# A minibinder against a syntaxin-domain surface

The surface this binder covers consists of two helical stretches and the loop between them, on a syntaxin N-terminal domain-containing protein from Malvoideae. It offers a small hydrophobic patch bordered by a glutamate and several arginines. All structures and binding effects described here are computed, and none has been measured in a laboratory.

Target sequence: MPHCEITLPLYKWRLDKCLHFIKFKSKKLSTTMDAANRLSAIAAEMGQLQNEIQEHRRVLNFLLRSVRTMDPARKEARIRATRERIEGLEERQQALRAEQQALIVHGALGRLGD

Starting binder, 86 residues: MTKEELIKKAIELAVESSKKFGISFASMIEYAISAFSDSDDAEKLEILLKKIKSSKSLEKKKEIAKKLFNFFTIEELENFIEDLED

At the outset, binder Phe21, Ile23, Met28, Tyr31 and Leu84 gather around target Phe62. Beside this cluster, binder Ser24 and Ser27 hydrogen-bond to target Glu55, while binder Asp38 and Asp83 form salt bridges with target Arg74 and Arg65, respectively. Each round modifies the current lead, the best design so far, and is judged against it.

## Round 1

M28E+F36Y+D83E gives a large predicted loss. The variant cannot be placed reliably on the target, so its contacts are unknown. Binder Met28 normally rests against target Phe62, where a carboxylate plausibly loses water without finding a compensating partner.

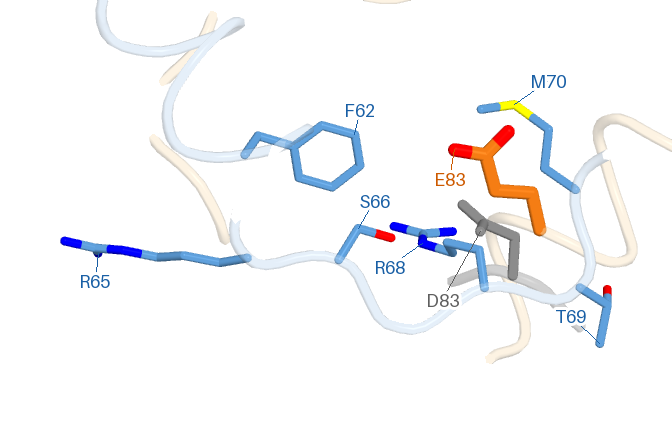
D83E near target Arg65, Arg68 and Thr69, with the old side chain in gray, the new one in orange and target residues in blue. Each close-up shows one of several predicted models, with close polar atoms joined by dashes; a bond that most other predictions lack is treated as absent in the text.

## Round 2

With F21S+D83E, predicted binding is reduced, and no dependable complex emerges. Serine removes the binder ring that lies against target Phe62 and Arg65, while glutamate lengthens the side chain paired with that arginine. Their effects cannot be separated.

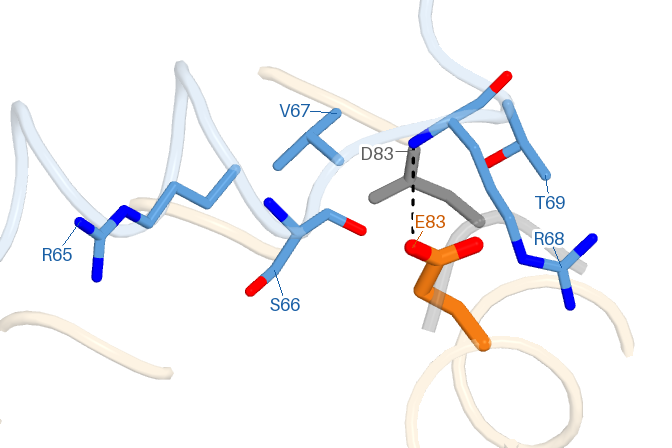
D83E beside target Arg65, Ser66 and Val67.

## Round 3

F21I+D83E is expected to be a weaker binder, again of uncertain placement. Keeping binder position 21 hydrophobic does not rescue the design. Suspicion falls on D83E, common to every loss so far, although it is never tested alone.

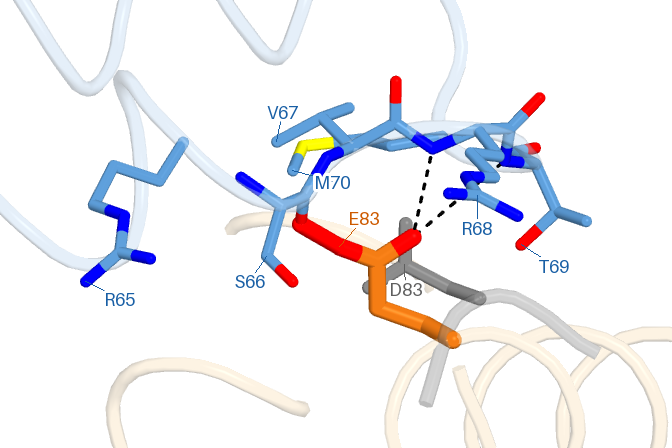
D83E with the target stretch from Arg65 to Met70.

## Round 4

G22E+Y31L+S34G leaves predicted binding essentially unchanged, and the starting design remains the current lead. Binder Glu22 keeps the backbone hydrogen bond to target Arg58 and adds packing there, while binder Leu31 takes over from tyrosine against target Phe62 and Leu63. The added contact may offset several lost ones, including binder Ser34's hydrogen bond to target Arg78 and binder Asp83's salt bridge.

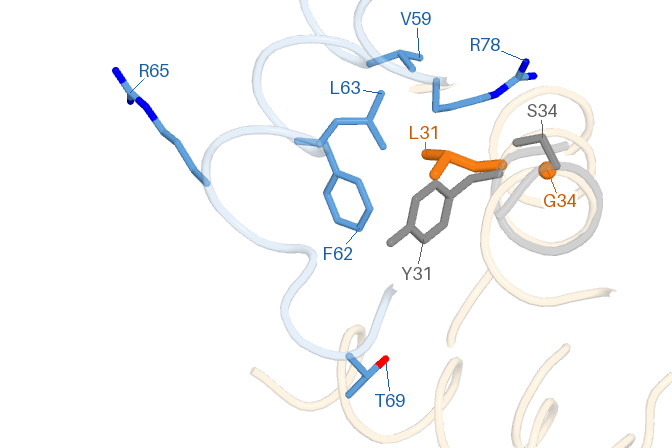
Y31L and S34G facing target Phe62, Leu63 and Arg78.

## Round 5

I23L+M28K+D83Q is predicted to destabilize the complex greatly, leaving no trustworthy geometry. Leucine reshapes the binder's contact with target Arg58, Val59 and Phe62, lysine brings charge to the same patch, and glutamine cannot form the salt bridge to target Arg65. Both charges at binder position 28 have now accompanied large losses, suggesting a nonpolar preference.

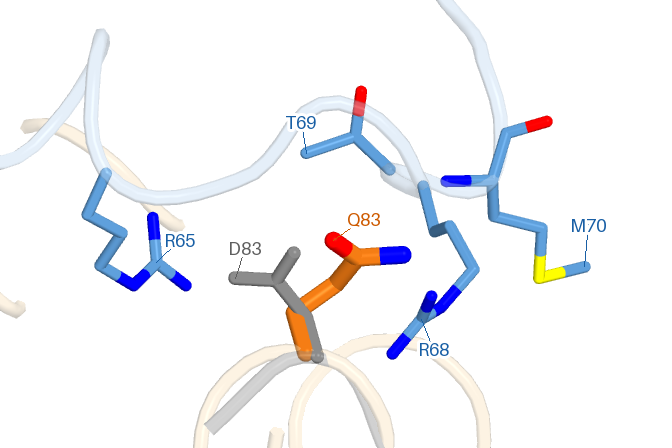
D83Q overlaid on the earlier pose, near target Arg65, Arg68 and Thr69.

## Round 6

The predicted effect of S24E+E82H+L84K is negative, and the new contacts are unresolved. Glutamate may repel target Glu55, to which binder Ser24 hydrogen-bonds, and lysine may replace binder Leu84 poorly against target Phe62. Binder Glu82 has no steady contact to lose.

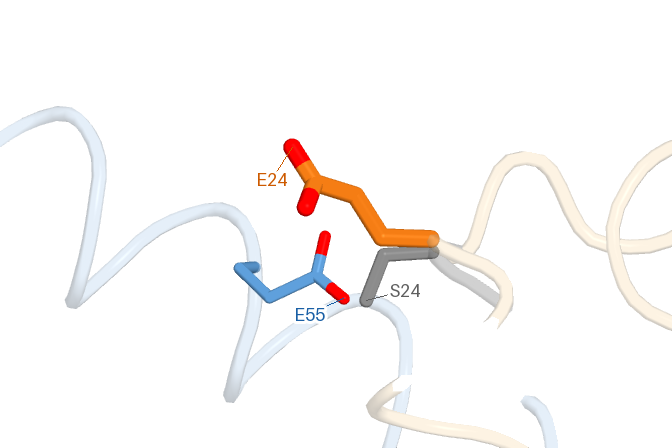
S24E overlaid on the earlier pose, beside target Glu55.

## Round 7

Y31V+A35G+F36Y brings a large predicted gain and becomes the current lead. Binder Val31 only grazes the patch that tyrosine covered, while binder Gly35 keeps the backbone hydrogen bond to target Arg74. Binder Tyr36 settles against target Met70, whereas phenylalanine merely brushed target Arg74.

Elsewhere, binder Asn79 gains packing and a backbone hydrogen bond with target Thr69, and binder Asp83 trades its salt bridge for contact with target Val67. Smaller side chains on the binder's second helix may let it meet the target loop more closely, though no single substitution can take the credit.

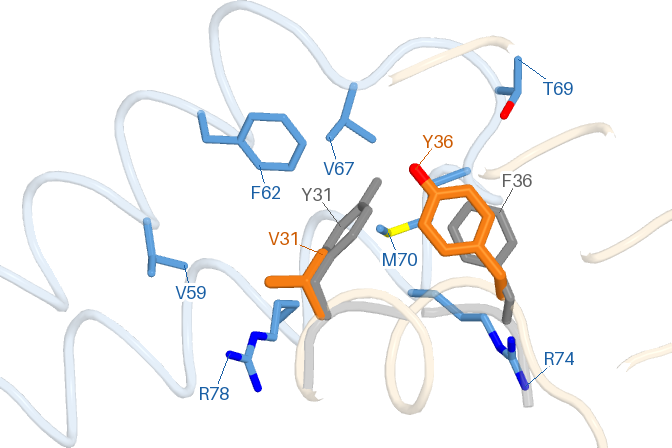
Y31V and F36Y among target Phe62, Thr69, Met70 and Arg74.

## Round 8

With F21N+K79 in place of asparagine and an amide at the last position, written F21N+N79K+D86N, predicted binding is improved, and all three substitutions carry forward. Binder Asn21 largely gives up the packing on target Phe62, binder Lys79 preserves both interactions with target Thr69, and binder position 86 still lacks a steady contact. These contacts do not explain the gain.

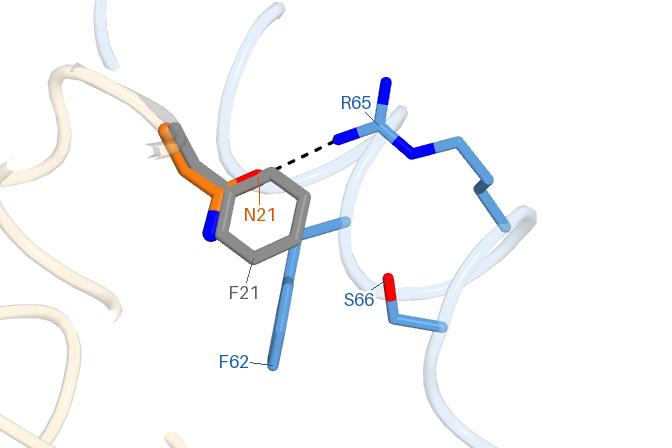
F21N near target Phe62, Arg65 and Ser66.

## Round 9

S27N+G35D+D83F produces a large predicted loss, with no credible bound arrangement. In the current lead, binder Asp83 lies along target Val67, Arg68 and Thr69 and hydrogen-bonds to the backbone of the latter two, which a phenyl ring cannot do. Larger side chains at binder positions 27 and 35 may also crowd target Glu55 and Arg74.

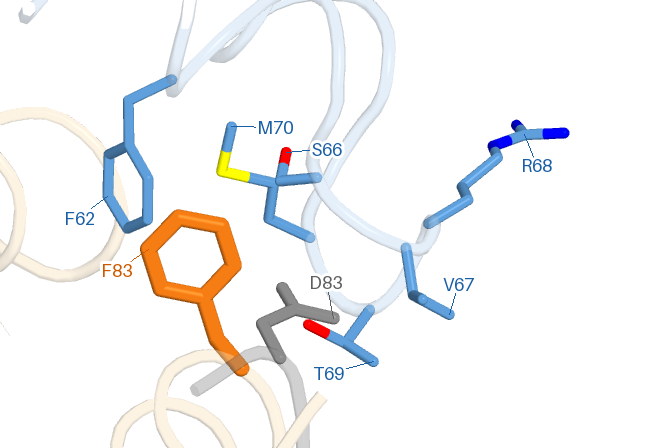
D83F alongside target Val67, Arg68 and Thr69.

## Round 10

After I23V+S27A, predicted binding is about the same, so the current lead stands. Binder Val23 touches target Glu55, Arg58 and Val59 but no longer Phe62, which binder Asn21 now meets. Binder Ala27 forfeits the hydrogen bond to target Glu55, suggesting that this bond is dispensable here.

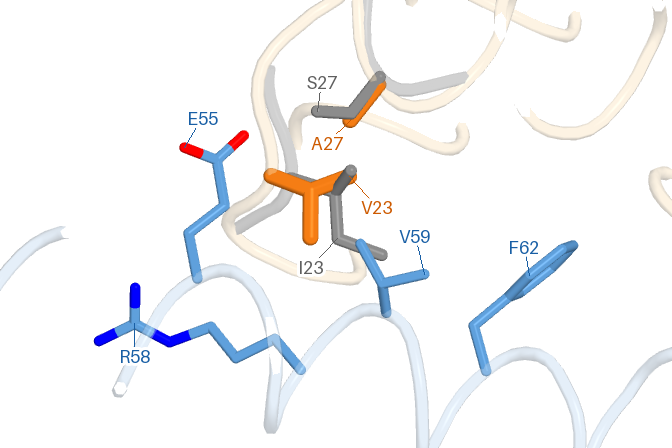
I23V and S27A opposite target Glu55, Arg58, Val59 and Phe62.

## Round 11

I23M+S34L is expected to be a stronger binder and takes over as the current lead. Binder Met23 covers target Arg58, Val59 and Phe62 as isoleucine did, perhaps more snugly because it is flexible and unbranched. Where serine made little contact, binder Leu34 leans on target Arg78 and hydrogen-bonds through its backbone to target Arg74. Arginine's aliphatic stem can suit leucine, which may compensate for binder Glu30 losing its salt bridge to target Arg78.

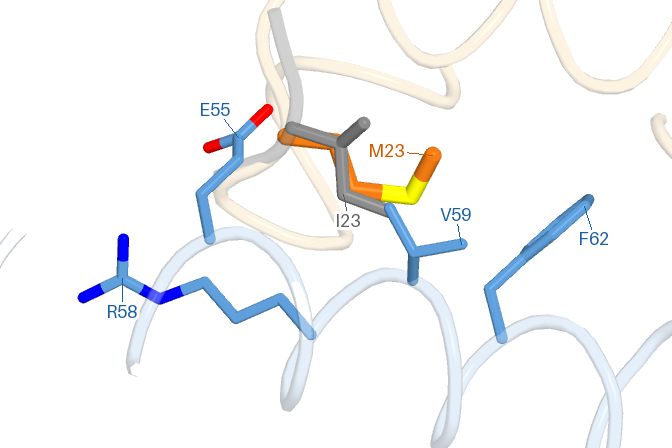
I23M beside target Arg58, Val59 and Phe62.

## Round 12

M23I+G35L+Y36F sharply reduces predicted binding. Binder Ile23 misses target Phe62, binder Phe36 only skims target Met70, and binder Lys79 loses its packing on target Thr69. Binder Leu35 adds contacts with target Met70, Arg74 and Arg78, but its bulk may hold its neighbors away from the loop.

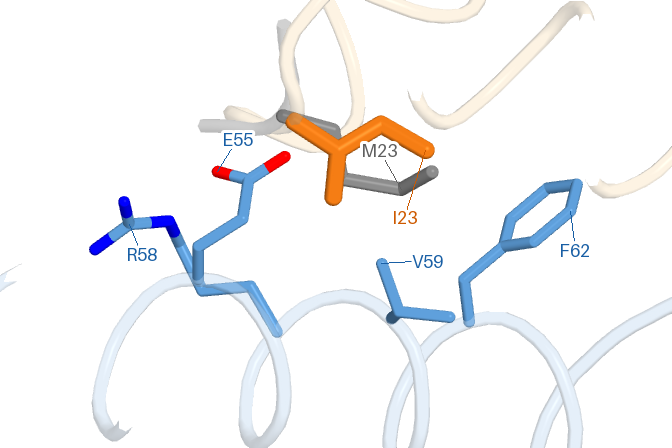
M23I with target Glu55, Arg58, Val59 and Phe62.

## Round 13

For N21S+S27E+M28E, the predicted effect is strongly negative, and the docking is unreliable. One new carboxylate replaces a hydrogen-bond partner of target Glu55, inviting repulsion, and the other replaces the methionine on target Phe62. Both seem likelier causes than the change at the binder's lightly engaged position 21.

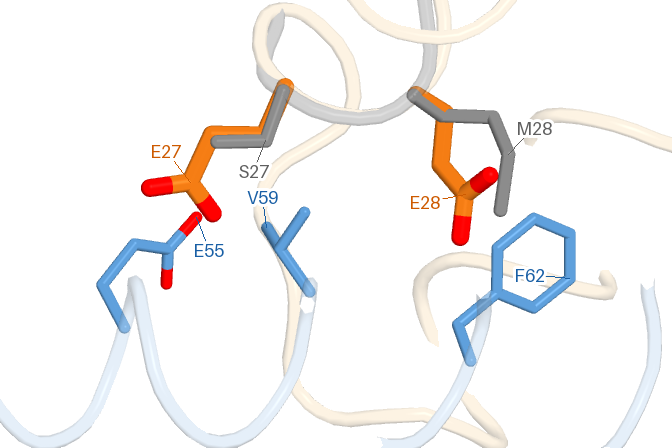
S27E and M28E overlaid on the earlier pose, near target Glu55, Val59 and Phe62.

## Round 14

V31A+G35R+S37G is expected to be a much weaker binder, with no well-defined position on the target. Binder Gly35 and Ser37 both hold target Arg74 through their backbones. An arginine there would add bulk and like charge, while glycine may loosen the binder loop and alanine trims an already light hydrophobic contact.

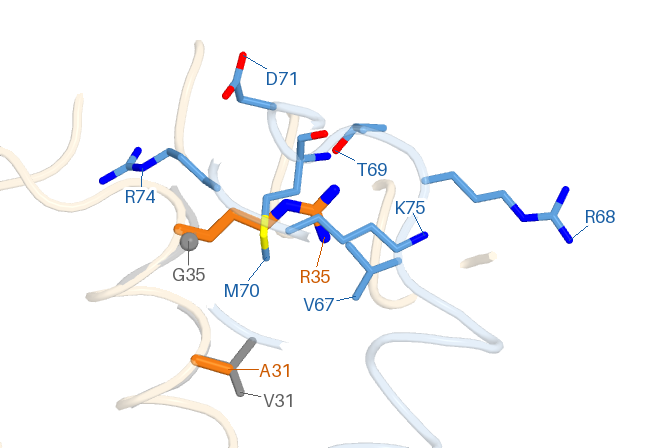
V31A and G35R overlaid on the earlier pose, near target Met70, Asp71 and Arg74.

## Round 15

S37G+E82Q+D83I is predicted to destabilize the complex severely. The binder shifts: its Ile83 lies on target Phe62 instead of the loop, its Gln82 leaves target Thr69, and its Gly37 bonds to the backbone of target Met70. New salt bridges to target Arg74 and Arg78 apparently cannot make up for the lost loop contacts.

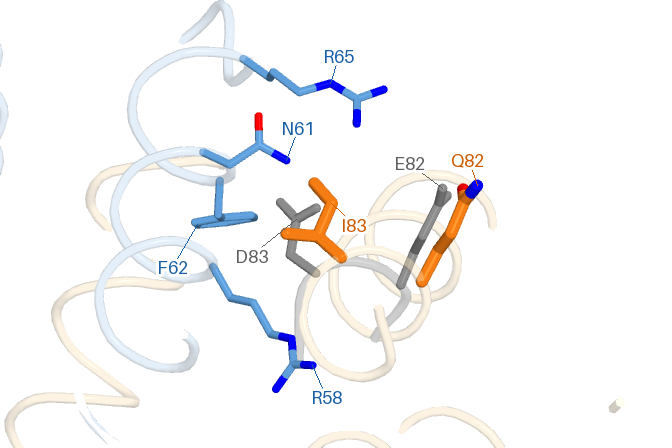
D83I and E82Q near target Phe62 and Arg65, with the old binder superimposed on the new pose.

## Round 16

L34I+Y36D+D83N gives a large predicted loss, and its contacts cannot be assigned. Aspartate removes the binder ring that covers target Met70, and isoleucine alters the branching against target Arg78. Asparagine resembles binder Asp83 in shape but, being neutral, should accept hydrogen bonds from the target loop less strongly.

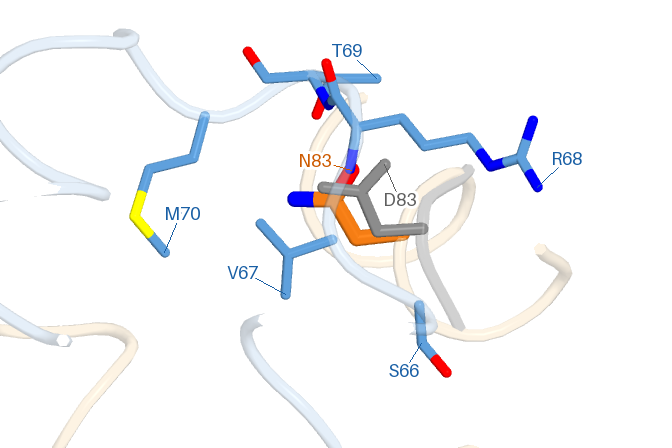
D83N overlaid on the earlier pose, beside target Val67, Arg68 and Thr69.

## Round 17

With M23Q+K79S+D83L, predicted binding is greatly reduced. The binder adopts a different pose, with its Gln23 at target His56, its Ser79 at target Arg65 and its Leu83 on target Arg58, Val59 and Phe62. Making a nonpolar anchor polar, and a polar anchor nonpolar, plausibly undoes the original match.

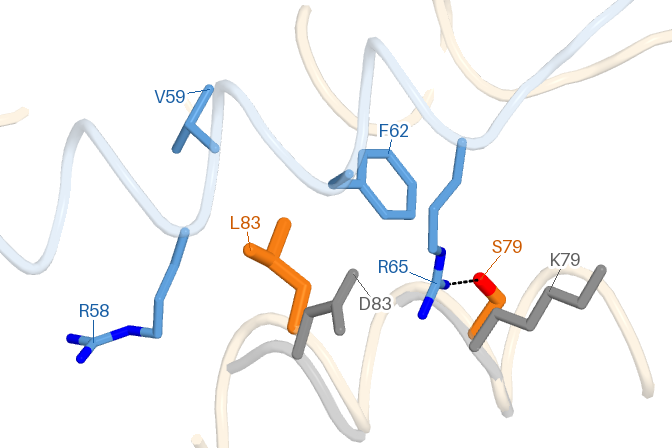
D83L and K79S near target Arg58, Phe62 and Arg65, with the old binder superimposed on the new pose.

## Round 18

G22W+K79N+D83H has a strongly negative predicted effect. Binder Trp22 adds packing on target Arg58, but binder Asn79 retains only its backbone bond to target Thr69. Binder His83 touches target Phe62 and Val67 without aspartate's hydrogen bonds. That seems the likeliest cause, since an earlier lead accommodates binder Asn79.

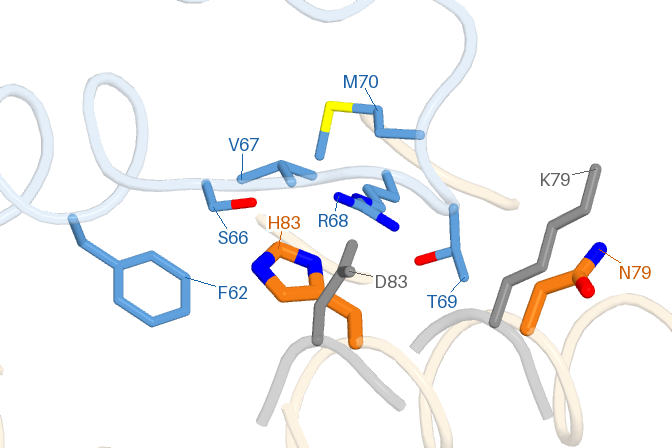
D83H and K79N around target Phe62, Val67 and Thr69.

## Round 19

Y36F+D38N+F80H results in a large predicted loss. Binder Phe36 leaves target Met70 and makes a backbone bond to target Arg74, while binder Asn38 loses the salt bridge to that arginine. Binder His80 has no steady contact, and binder Lys79 and Glu82 each lose an interaction with target Thr69. The grip on both loop and arginine appears to loosen.

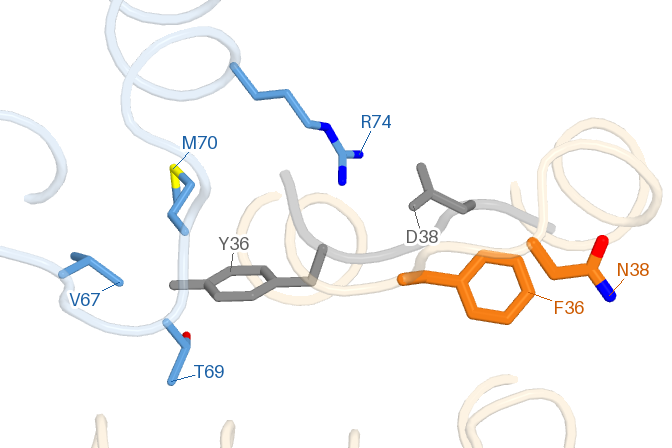
Y36F and D38N near target Thr69, Met70 and Arg74.

## The final design and the target's preferences

The best design overall comes from round 11. It carries F21N+I23M+Y31V+S34L+A35G+F36Y+N79K+D86N and is expected to be a much stronger binder than the starting design.

Final binder sequence: MTKEELIKKAIELAVESSKKNGMSFASMIEVAILGYSDSDDAEKLEILLKKIKSSKSLEKKKEIAKKLFNFFTIEELEKFIEDLEN

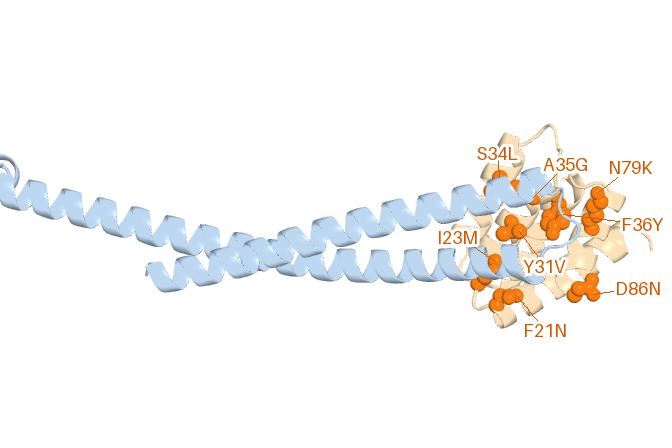
The final complex, with the target in pale blue, the binder in pale orange and side chains that differ from the start as orange spheres.

Because substitutions always come in groups, the preferences of single positions are inferences. Over target Val59 and Phe62, the predictions favor nonpolar side chains, here binder Met23 and Met28, with a small hydrogen-bonding residue, binder Ser24, facing target Glu55. Aromatic rings at binder positions 21 and 31 appear unnecessary.

Around target Met70, Arg74 and Arg78, they favor leucine at binder position 34, glycine at 35, tyrosine at 36 and an acid at 38. Along the target loop from Val67 to Thr69, they favor binder Asp83 as a short, charged hydrogen-bond acceptor, supported by binder Lys79 and Glu82.

The predictions disfavor charge at binder position 28, acids facing target Glu55, bulk at binder position 35 and loss of binder Tyr36. Most consistently, they disfavor replacing binder Asp83: every variant that does so, even with glutamate or asparagine, shows a predicted loss.